# Designing an antibody Fv against a Ridgeia piscesae globin

Target, extracellular globin from Ridgeia piscesae (possibly one domain of it): MQLFITVLACVLAAANAESSVCCSYGDSRVVMAQWDAVFTASNGGKVTTGYALFSRLFELAPGAKDLFSRVNVGDMRSPQFSAQMVRVMTGLDLALNALADQPLLESLTGHMAAQHAARPGVTVDGFRMMEQSIMEIMPQLIDNFNPDAWSNCLHGVIDGISNGLS

Starting Fv, with heavy (H:) and light (L:) chains each numbered sequentially: VH: EVKLVESGGGLVKPGGSLKLSCAASGFDVDFFDLSWVRQTADKRLEWVASIDDDDSASYSGSVKGRFTISRDIARNILYLQMSSLRSEDTAMYYCARQAFVLNQFDYWGQGTLVTVSA VL: DVVVTQTPLSLPVSLGDQASISCRSSQSVVDENGRNLLEWYLQKPGQSPKLLIYKASTRYSGVPDRFSGSGSGTDFTLKISRVEAEDLGVYYCFQSGHSPPTFGGGTKLEIK

Here is the predicted structure of the unmutated complex.
Amino acid sequence: MQLFITVLACVLAAANAESSVCCSYGDSRVVMAQWDAVFTASNGGKVTTGYALFSRLFELAPGAKDLFSRVNVGDMRSPQFSAQMVRVMTGLDLALNALADQPLLESLTGHMAAQHAARPGVTVDGFRMMEQSIMEIMPQLIDNFNPDAWSNCLHGVIDGISNGLS
Amino acid sequence: EVKLVESGGGLVKPGGSLKLSCAASGFDVDFFDLSWVRQTADKRLEWVASIDDDDSASYSGSVKGRFTISRDIARNILYLQMSSLRSEDTAMYYCARQAFVLNQFDYWGQGTLVTVSA
Amino acid sequence: DVVVTQTPLSLPVSLGDQASISCRSSQSVVDENGRNLLEWYLQKPGQSPKLLIYKASTRYSGVPDRFSGSGSGTDFTLKISRVEAEDLGVYYCFQSGHSPPTFGGGTKLEIK
């Protein structure tokens, strides 16, 4: 009964393109597999993907650059900014590997939300722009990209990490 | 907003020179591969030149040795220096940005017209 | 140079019709990773070209789902399931699997 209701709600949310936490087990397995291919790519895959994500984020939200002044955002090829890109990719990996375990995912994203809530200038809109950047970059990197699975699962992760922000 | 604006086109005699500029905003020109693509009056498109993010340049056979692609990172401008111009170089010249992972042209300027006639 | 041939050169349609445009490359455009390095661009009247499809079948961000790309190797197709007025213009396919990268000759989609 509850499983049937949950599955139906996720299908309806996906059909409206307004997903909140409708990440089915099947969707989670697709996203985890596709993400693993990107995240485990040898040599600079994390830096290369991170660069693409942040470059697009800064096109969508130019003011977001101010949040990264201490990691040398003025030179996105610098070791300091490369390290920031790896930290973000590792954080995303932690969340995406928990997609099939809802209590674990909620605990991980809640912890990330608390960390971000302590940083001035981090906003819900900034995370929504990062979500859009991910949805635009992943299809370039992933063969047979599944946009519905990614939309269904990623939105819930971003909502969880941005919970409690302005 | 990502934006590309070309300038420097005009009328020039065969054998002459022009320098085209492409002013970029909303992104840094040293982070992306950039290209010039031209469109002749019959609406055909031809790739002209590319410069990658480490300043390696490549050229179509039709312009190699006559055109030079370059950029000014401080001013965020892409250039195309054209020399020994011919009538077949008459075209609308577009500046285009290549996407980070693959070579697709995700942003284009509005173009600048170059006319080479006696 | 790799020759990219588009057919038809002109495609008159009524609004709401399905449209299909063919692109053939003289050589395979598959890279060493199995990716089809073929793109579709639309140039509306008075505008610069805009990206529609890359990797033969992946829609660019913001492109409506009535556009679909298919094919592999040397033979590719762009389909528009229901043509709208905003879809009119010239469609180009483009290969970047071989240097120099090359465009097809274009297909003009216009009202009957």

All structures and binding effects here are predictions from modelled interfaces, not measurements.

## 1. Mutations in H1, H3 and L2

How does H:p.Phe31Leu + H:p.Tyr107Ala + L:p.Ser61Pro compare with the starting design?

Result: The candidate comes out behind in the prediction. It removes aromatic rings from CDR-H1 and CDR-H3 and stiffens CDR-L2, but neither design docks with confidence, so contacts cannot explain the difference. The starting design remains the parent.

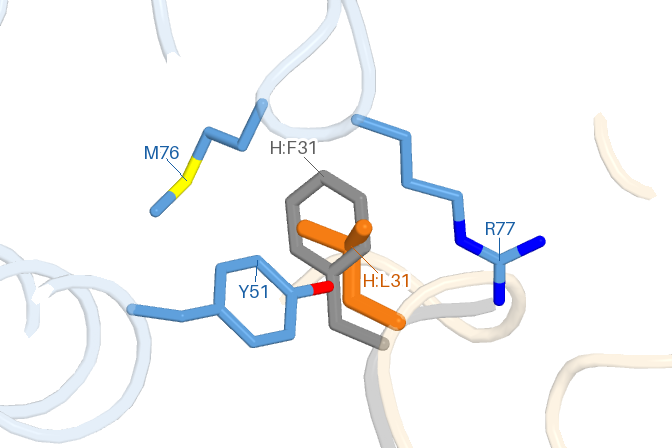
H:p.Phe31Leu near target Tyr51, Met76 and Arg77, with the old side chain gray, the new one orange and the target's residues blue, as in all close-ups. Dashes in these pictures mark polar contacts in a single prediction; the text counts only contacts that most of the models share.

## 2. A mutation in H3

What does H:p.Phe100Ile do on its own?

Result: It is expected to enhance affinity greatly. A defined pose emerges, with H:Ile100 resting against Tyr51 and Ala52 on a target helix. A compact, branched hydrocarbon probably fits this surface better than a broad ring. This candidate becomes the parent.

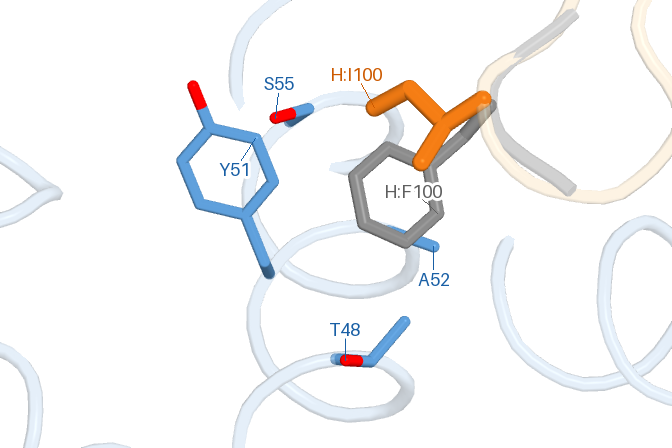
H:p.Phe100Ile with target Thr48, Tyr51, Ala52 and Ser55.

## 3. Mutations in H1 and H2

What follows from H:p.Phe27Asp + H:p.Phe32Trp + H:p.Asp53Asn?

Result: The predicted loss is large, and the pose becomes uncertain. In the parent, both phenylalanines graze target Glu59, and H:Asp53 forms a salt bridge with target Arg77. Neutral asparagine cannot keep that charge pair, and H:Asp27 may be repelled by Glu59, though no mutation is isolated. The parent stays.

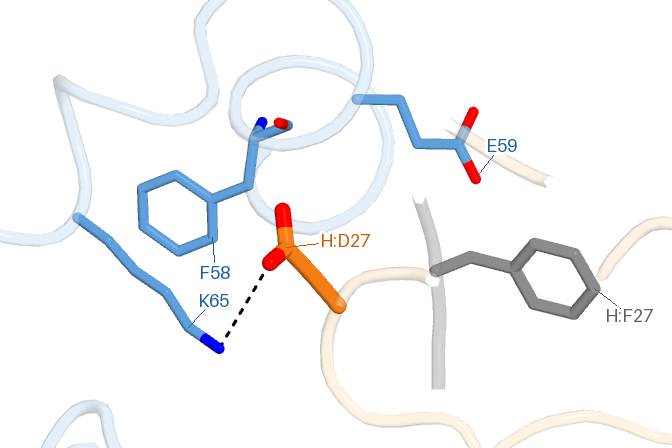
H:p.Phe27Asp with target Phe58, Glu59 and Lys65.

## 4. Mutations in H1 and H3

How does the interface respond to H:p.Phe31Met + H:p.Val101Ile?

Result: This pair comes out ahead in the prediction. H:Met31 keeps the ring's contact with target Tyr51 and also reaches Ser55 and Met76. H:Ile101 still lies against target Gln140 and Leu141 but adds Ala52, while H:Gln104 gains a hydrogen bond to Gln140. Methionine's flexibility and isoleucine's extra carbon may both improve the fit, and both are carried forward.

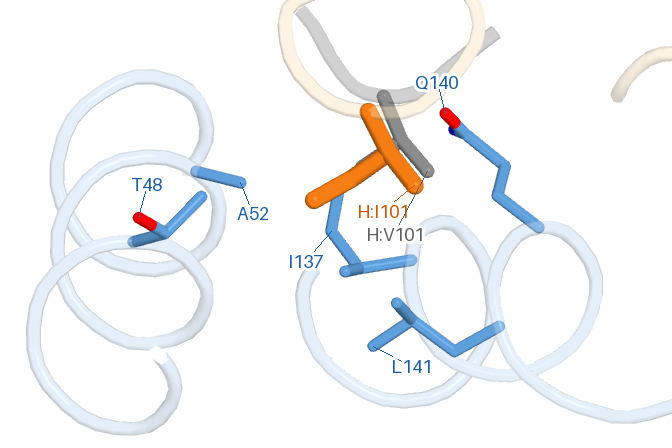
H:p.Val101Ile with target Thr48, Ala52, Ile137, Gln140 and Leu141.

## 5. Mutations in H3 and L2

Where does H:p.Ile101Val + L:p.Ser61Gly leave the design?

Result: Affinity is expected to fall sharply. H:Val101 no longer reaches target Ala52, and L:Gly61 gives up serine's contact with target Glu136. Target Gln140 also loses its hydrogen bond to H:Gln104 and its packing with L:Lys55. Both shortened side chains plausibly leave gaps, and the parent is kept.

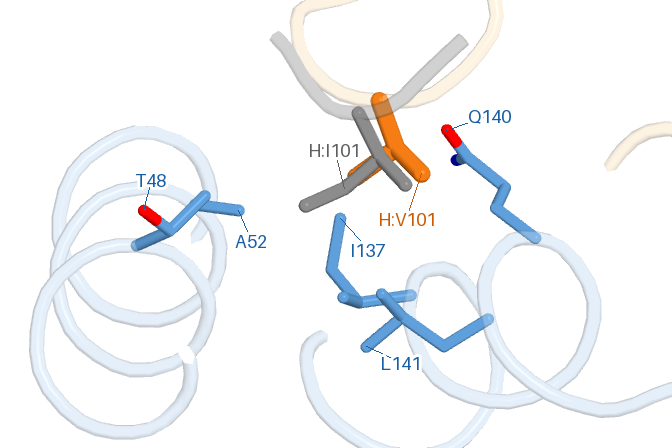
H:p.Ile101Val with target Thr48, Ala52, Ile137, Gln140 and Leu141.

## 6. Mutations within H1

What comes of the larger side chains in H:p.Asp28Glu + H:p.Asp30Glu + H:p.Phe32Trp?

Result: They bring a predicted loss. Glancing contacts become a salt bridge from H:Glu28 to target Lys65 and packing of H:Trp32 on target Ser55 and Glu59. However, H:Glu30 loses aspartate's faint touch on target Tyr51 and Arg77, H:Met31 leaves Ser55, and H:Gln104 and L:Lys55 let go of target Gln140. The local gains seem to cost fit elsewhere, so the parent stands.

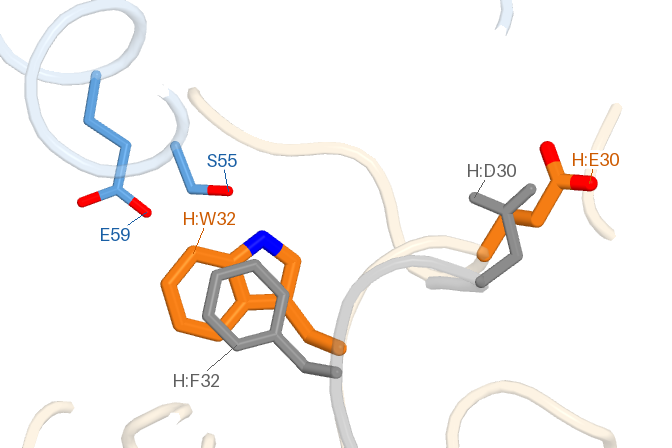
H:p.Phe32Trp and H:p.Asp30Glu with target Ser55 and Glu59.

## 7. Mutations in H1 and H3

Does H:p.Met31Phe + H:p.Ile101Leu change the picture?

Result: The pair is expected to reduce affinity. H:Phe31 keeps target Tyr51 but trades Ser55 and Met76 for Arg77. H:Leu101 touches the same residues as isoleucine, yet the hydrogen bond from H:Gln104 to target Gln140 disappears. Shape may matter as well as hydrophobicity at either site. The parent is unchanged.

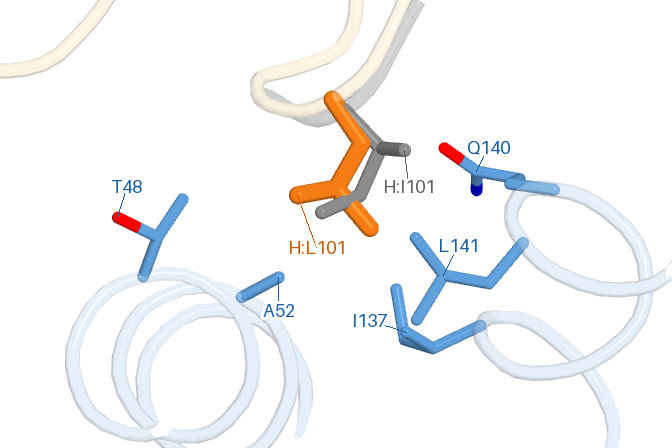
H:p.Ile101Leu with target Thr48, Ala52, Ile137, Gln140 and Leu141.

## 8. Mutations in H1 and the light framework

What is the effect of H:p.Met31Arg + L:p.Tyr54His?

Result: The candidate falls far behind in the prediction, with no reliable pose. Arginine brings positive charge to methionine's site on target Tyr51, Ser55 and Met76, close to Arg77. Histidine shrinks the framework ring that lay against target Pro139 and Gln140. Either could disrupt packing, and neither is kept.

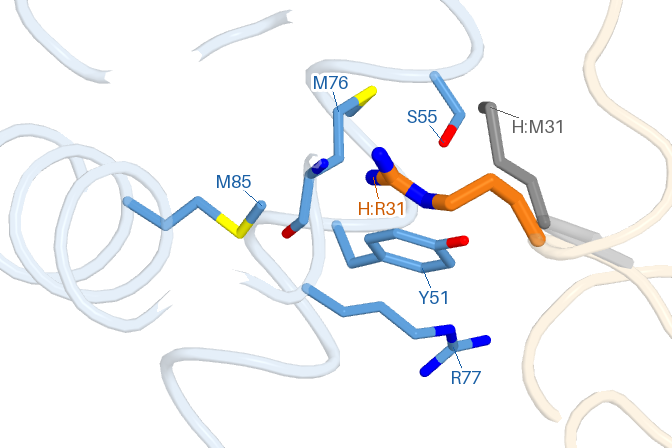
H:p.Met31Arg, laid onto the parent's pose, with target Tyr51, Ser55, Met76, Arg77 and Met85.

## 9. Mutations across the heavy CDRs

How does H:p.Asp33Ala + H:p.Asp54Lys + H:p.Gln104Met fare?

Result: The combination gives a predicted gain. H:Met104 packs against target Gln140 where glutamine made a hydrogen bond, while H:33 and H:54 have no lasting target contact before or after. H:Met31 slips off target Ser55, and L:Lys55 off Gln140. The new packing or the reduced negative charge may outweigh those losses, but their shares are unknown. All three mutations enter the parent.

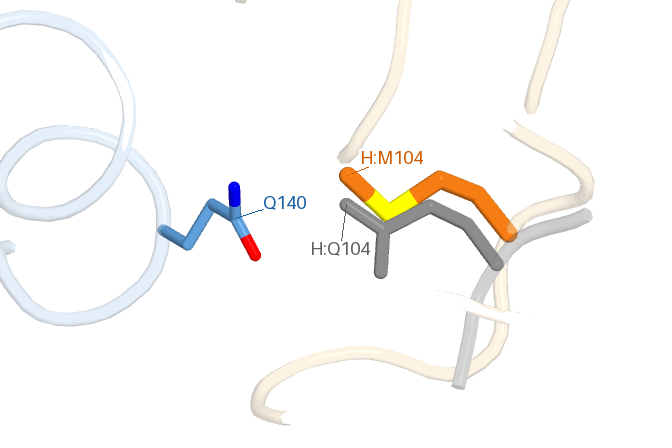
H:p.Gln104Met with target Gln140.

## 10. A mutation in L3

What happens with L:p.His98Gln?

Result: Predicted affinity is essentially unchanged. Neither polar side chain holds a contact with the target, which probably explains the indifference. The parent stays.

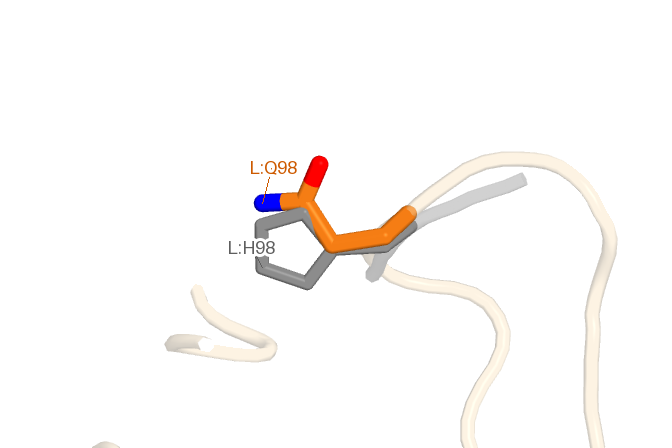
L:p.His98Gln, with no target residue close enough to draw.

## 11. Mutations in H2 and L3

What do we get from H:p.Asp55Gly + L:p.Gly97Asn + L:p.Ser99Tyr?

Result: The candidate comes out level in the prediction. Despite the changes in size and charge, none of these positions engages the target steadily in either design. The mutations are set aside.

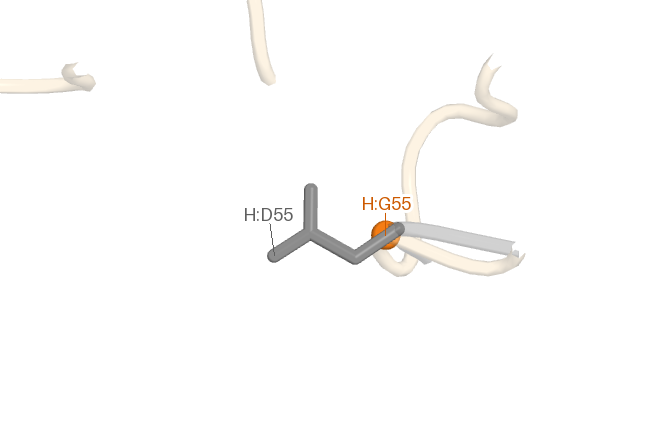
H:p.Asp55Gly, with no target residue near enough to show.

## 12. Mutations in H3 and L3

And what of H:p.Asn103Pro + L:p.Ser99Tyr?

Result: Together they are expected to enhance affinity. Neither position has a stable target contact before or after, but L:Lys55 now packs on target Gln140 and hydrogen-bonds to its backbone. Proline may steady CDR-H3 and so help its neighbours settle. L:Tyr99 also appeared in the neutral candidate 11, which hints at proline without isolating it. Both mutations pass into the parent.

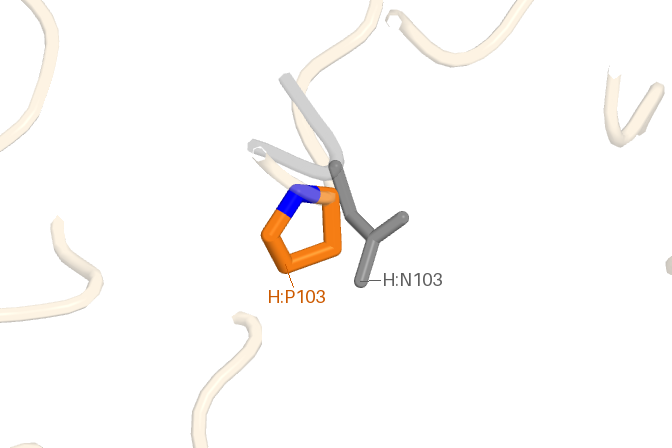
H:p.Asn103Pro, with no target residue within drawing range.

## 13. Mutations in H2 and L1

How does H:p.Asp55Gly + L:p.Glu32Asp compare?

Result: There is no clear predicted change. Removing one acidic side chain and shortening another involves no persistent target contact at either site. L:Lys55 loses its hydrogen bond to the backbone of target Gln140, apparently at little cost. The parent is retained.

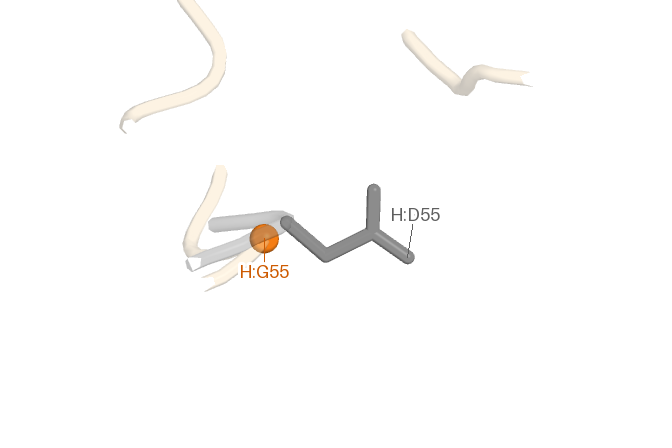
H:p.Asp55Gly, with no target residue close enough to appear.

## 14. Mutations in H3 and L2

What does H:p.Arg97His + L:p.Thr58Asn do?

Result: This candidate comes out behind in the prediction. The salt bridge from H:Arg97 to target Glu59 becomes a hydrogen bond from the shorter, mostly neutral histidine. L:Asn58 brushes target Pro139, as threonine did. H:Phe27 and H:Phe32 pack more closely around Glu59, but L:Lys55 loses its hold on target Gln140. The lost charge pair is a plausible cause, and the parent stays.

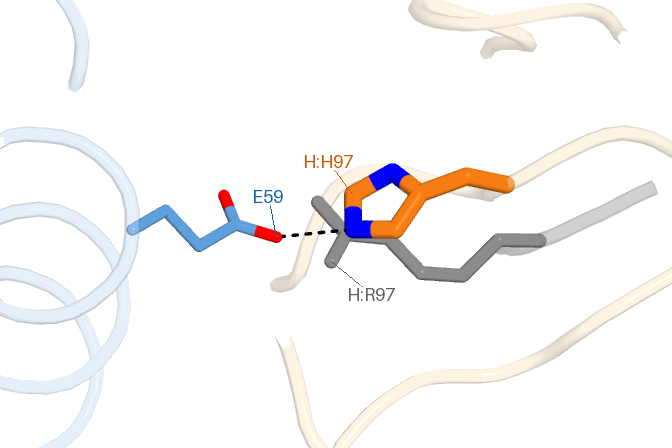
H:p.Arg97His with target Glu59.

## What this target wants from a binder

The best design is candidate 12, which has a confident modelled interface and is predicted to be far ahead of the start: VH: EVKLVESGGGLVKPGGSLKLSCAASGFDVDMFALSWVRQTADKRLEWVASIDDKDSASYSGSVKGRFTISRDIARNILYLQMSSLRSEDTAMYYCARQAIILPMFDYWGQGTLVTVSA VL: DVVVTQTPLSLPVSLGDQASISCRSSQSVVDENGRNLLEWYLQKPGQSPKLLIYKASTRYSGVPDRFSGSGSGTDFTLKISRVEAEDLGVYYCFQSGHYPPTFGGGTKLEIK

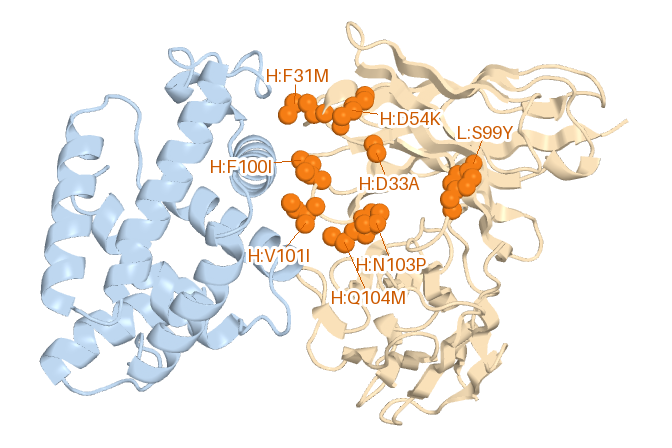
The final complex, with the target pale blue, the binder pale orange and side chains that differ from the start as orange spheres.

The predictions favor aliphatic or flexible nonpolar side chains at the centre. H:Ile100, the only gain isolated to one mutation, sits on target Tyr51 and Ala52. H:Ile101 spans target Thr48, Ala52, Gln140 and Leu141, while H:Met31 joins Tyr51 to Met76. H:Leu102 and H:Met104 cover target Gln140, possibly aided by H:Pro103.

Around that core, they favor complementary charge and hydrogen bonding: H:Asp53 with target Arg77, H:Arg97 with target Glu59, and H:Tyr107 with target Arg56. On the light chain, L:Tyr54 lays its ring on target Pro139 and Gln140, L:Lys55 donates hydrogen bonds to the target backbone at Pro139, Gln140 and Ile142, and L:Ser61 meets target Glu136.

Avoid phenylalanine at H:100. With less certainty, since these mutations came in groups, the predictions also discourage neutralizing either salt bridge, putting charge at H:27 or H:31, shortening or reshaping H:Ile101, enlarging CDR-H1 side chains, and trimming L:Tyr54 or L:Ser61.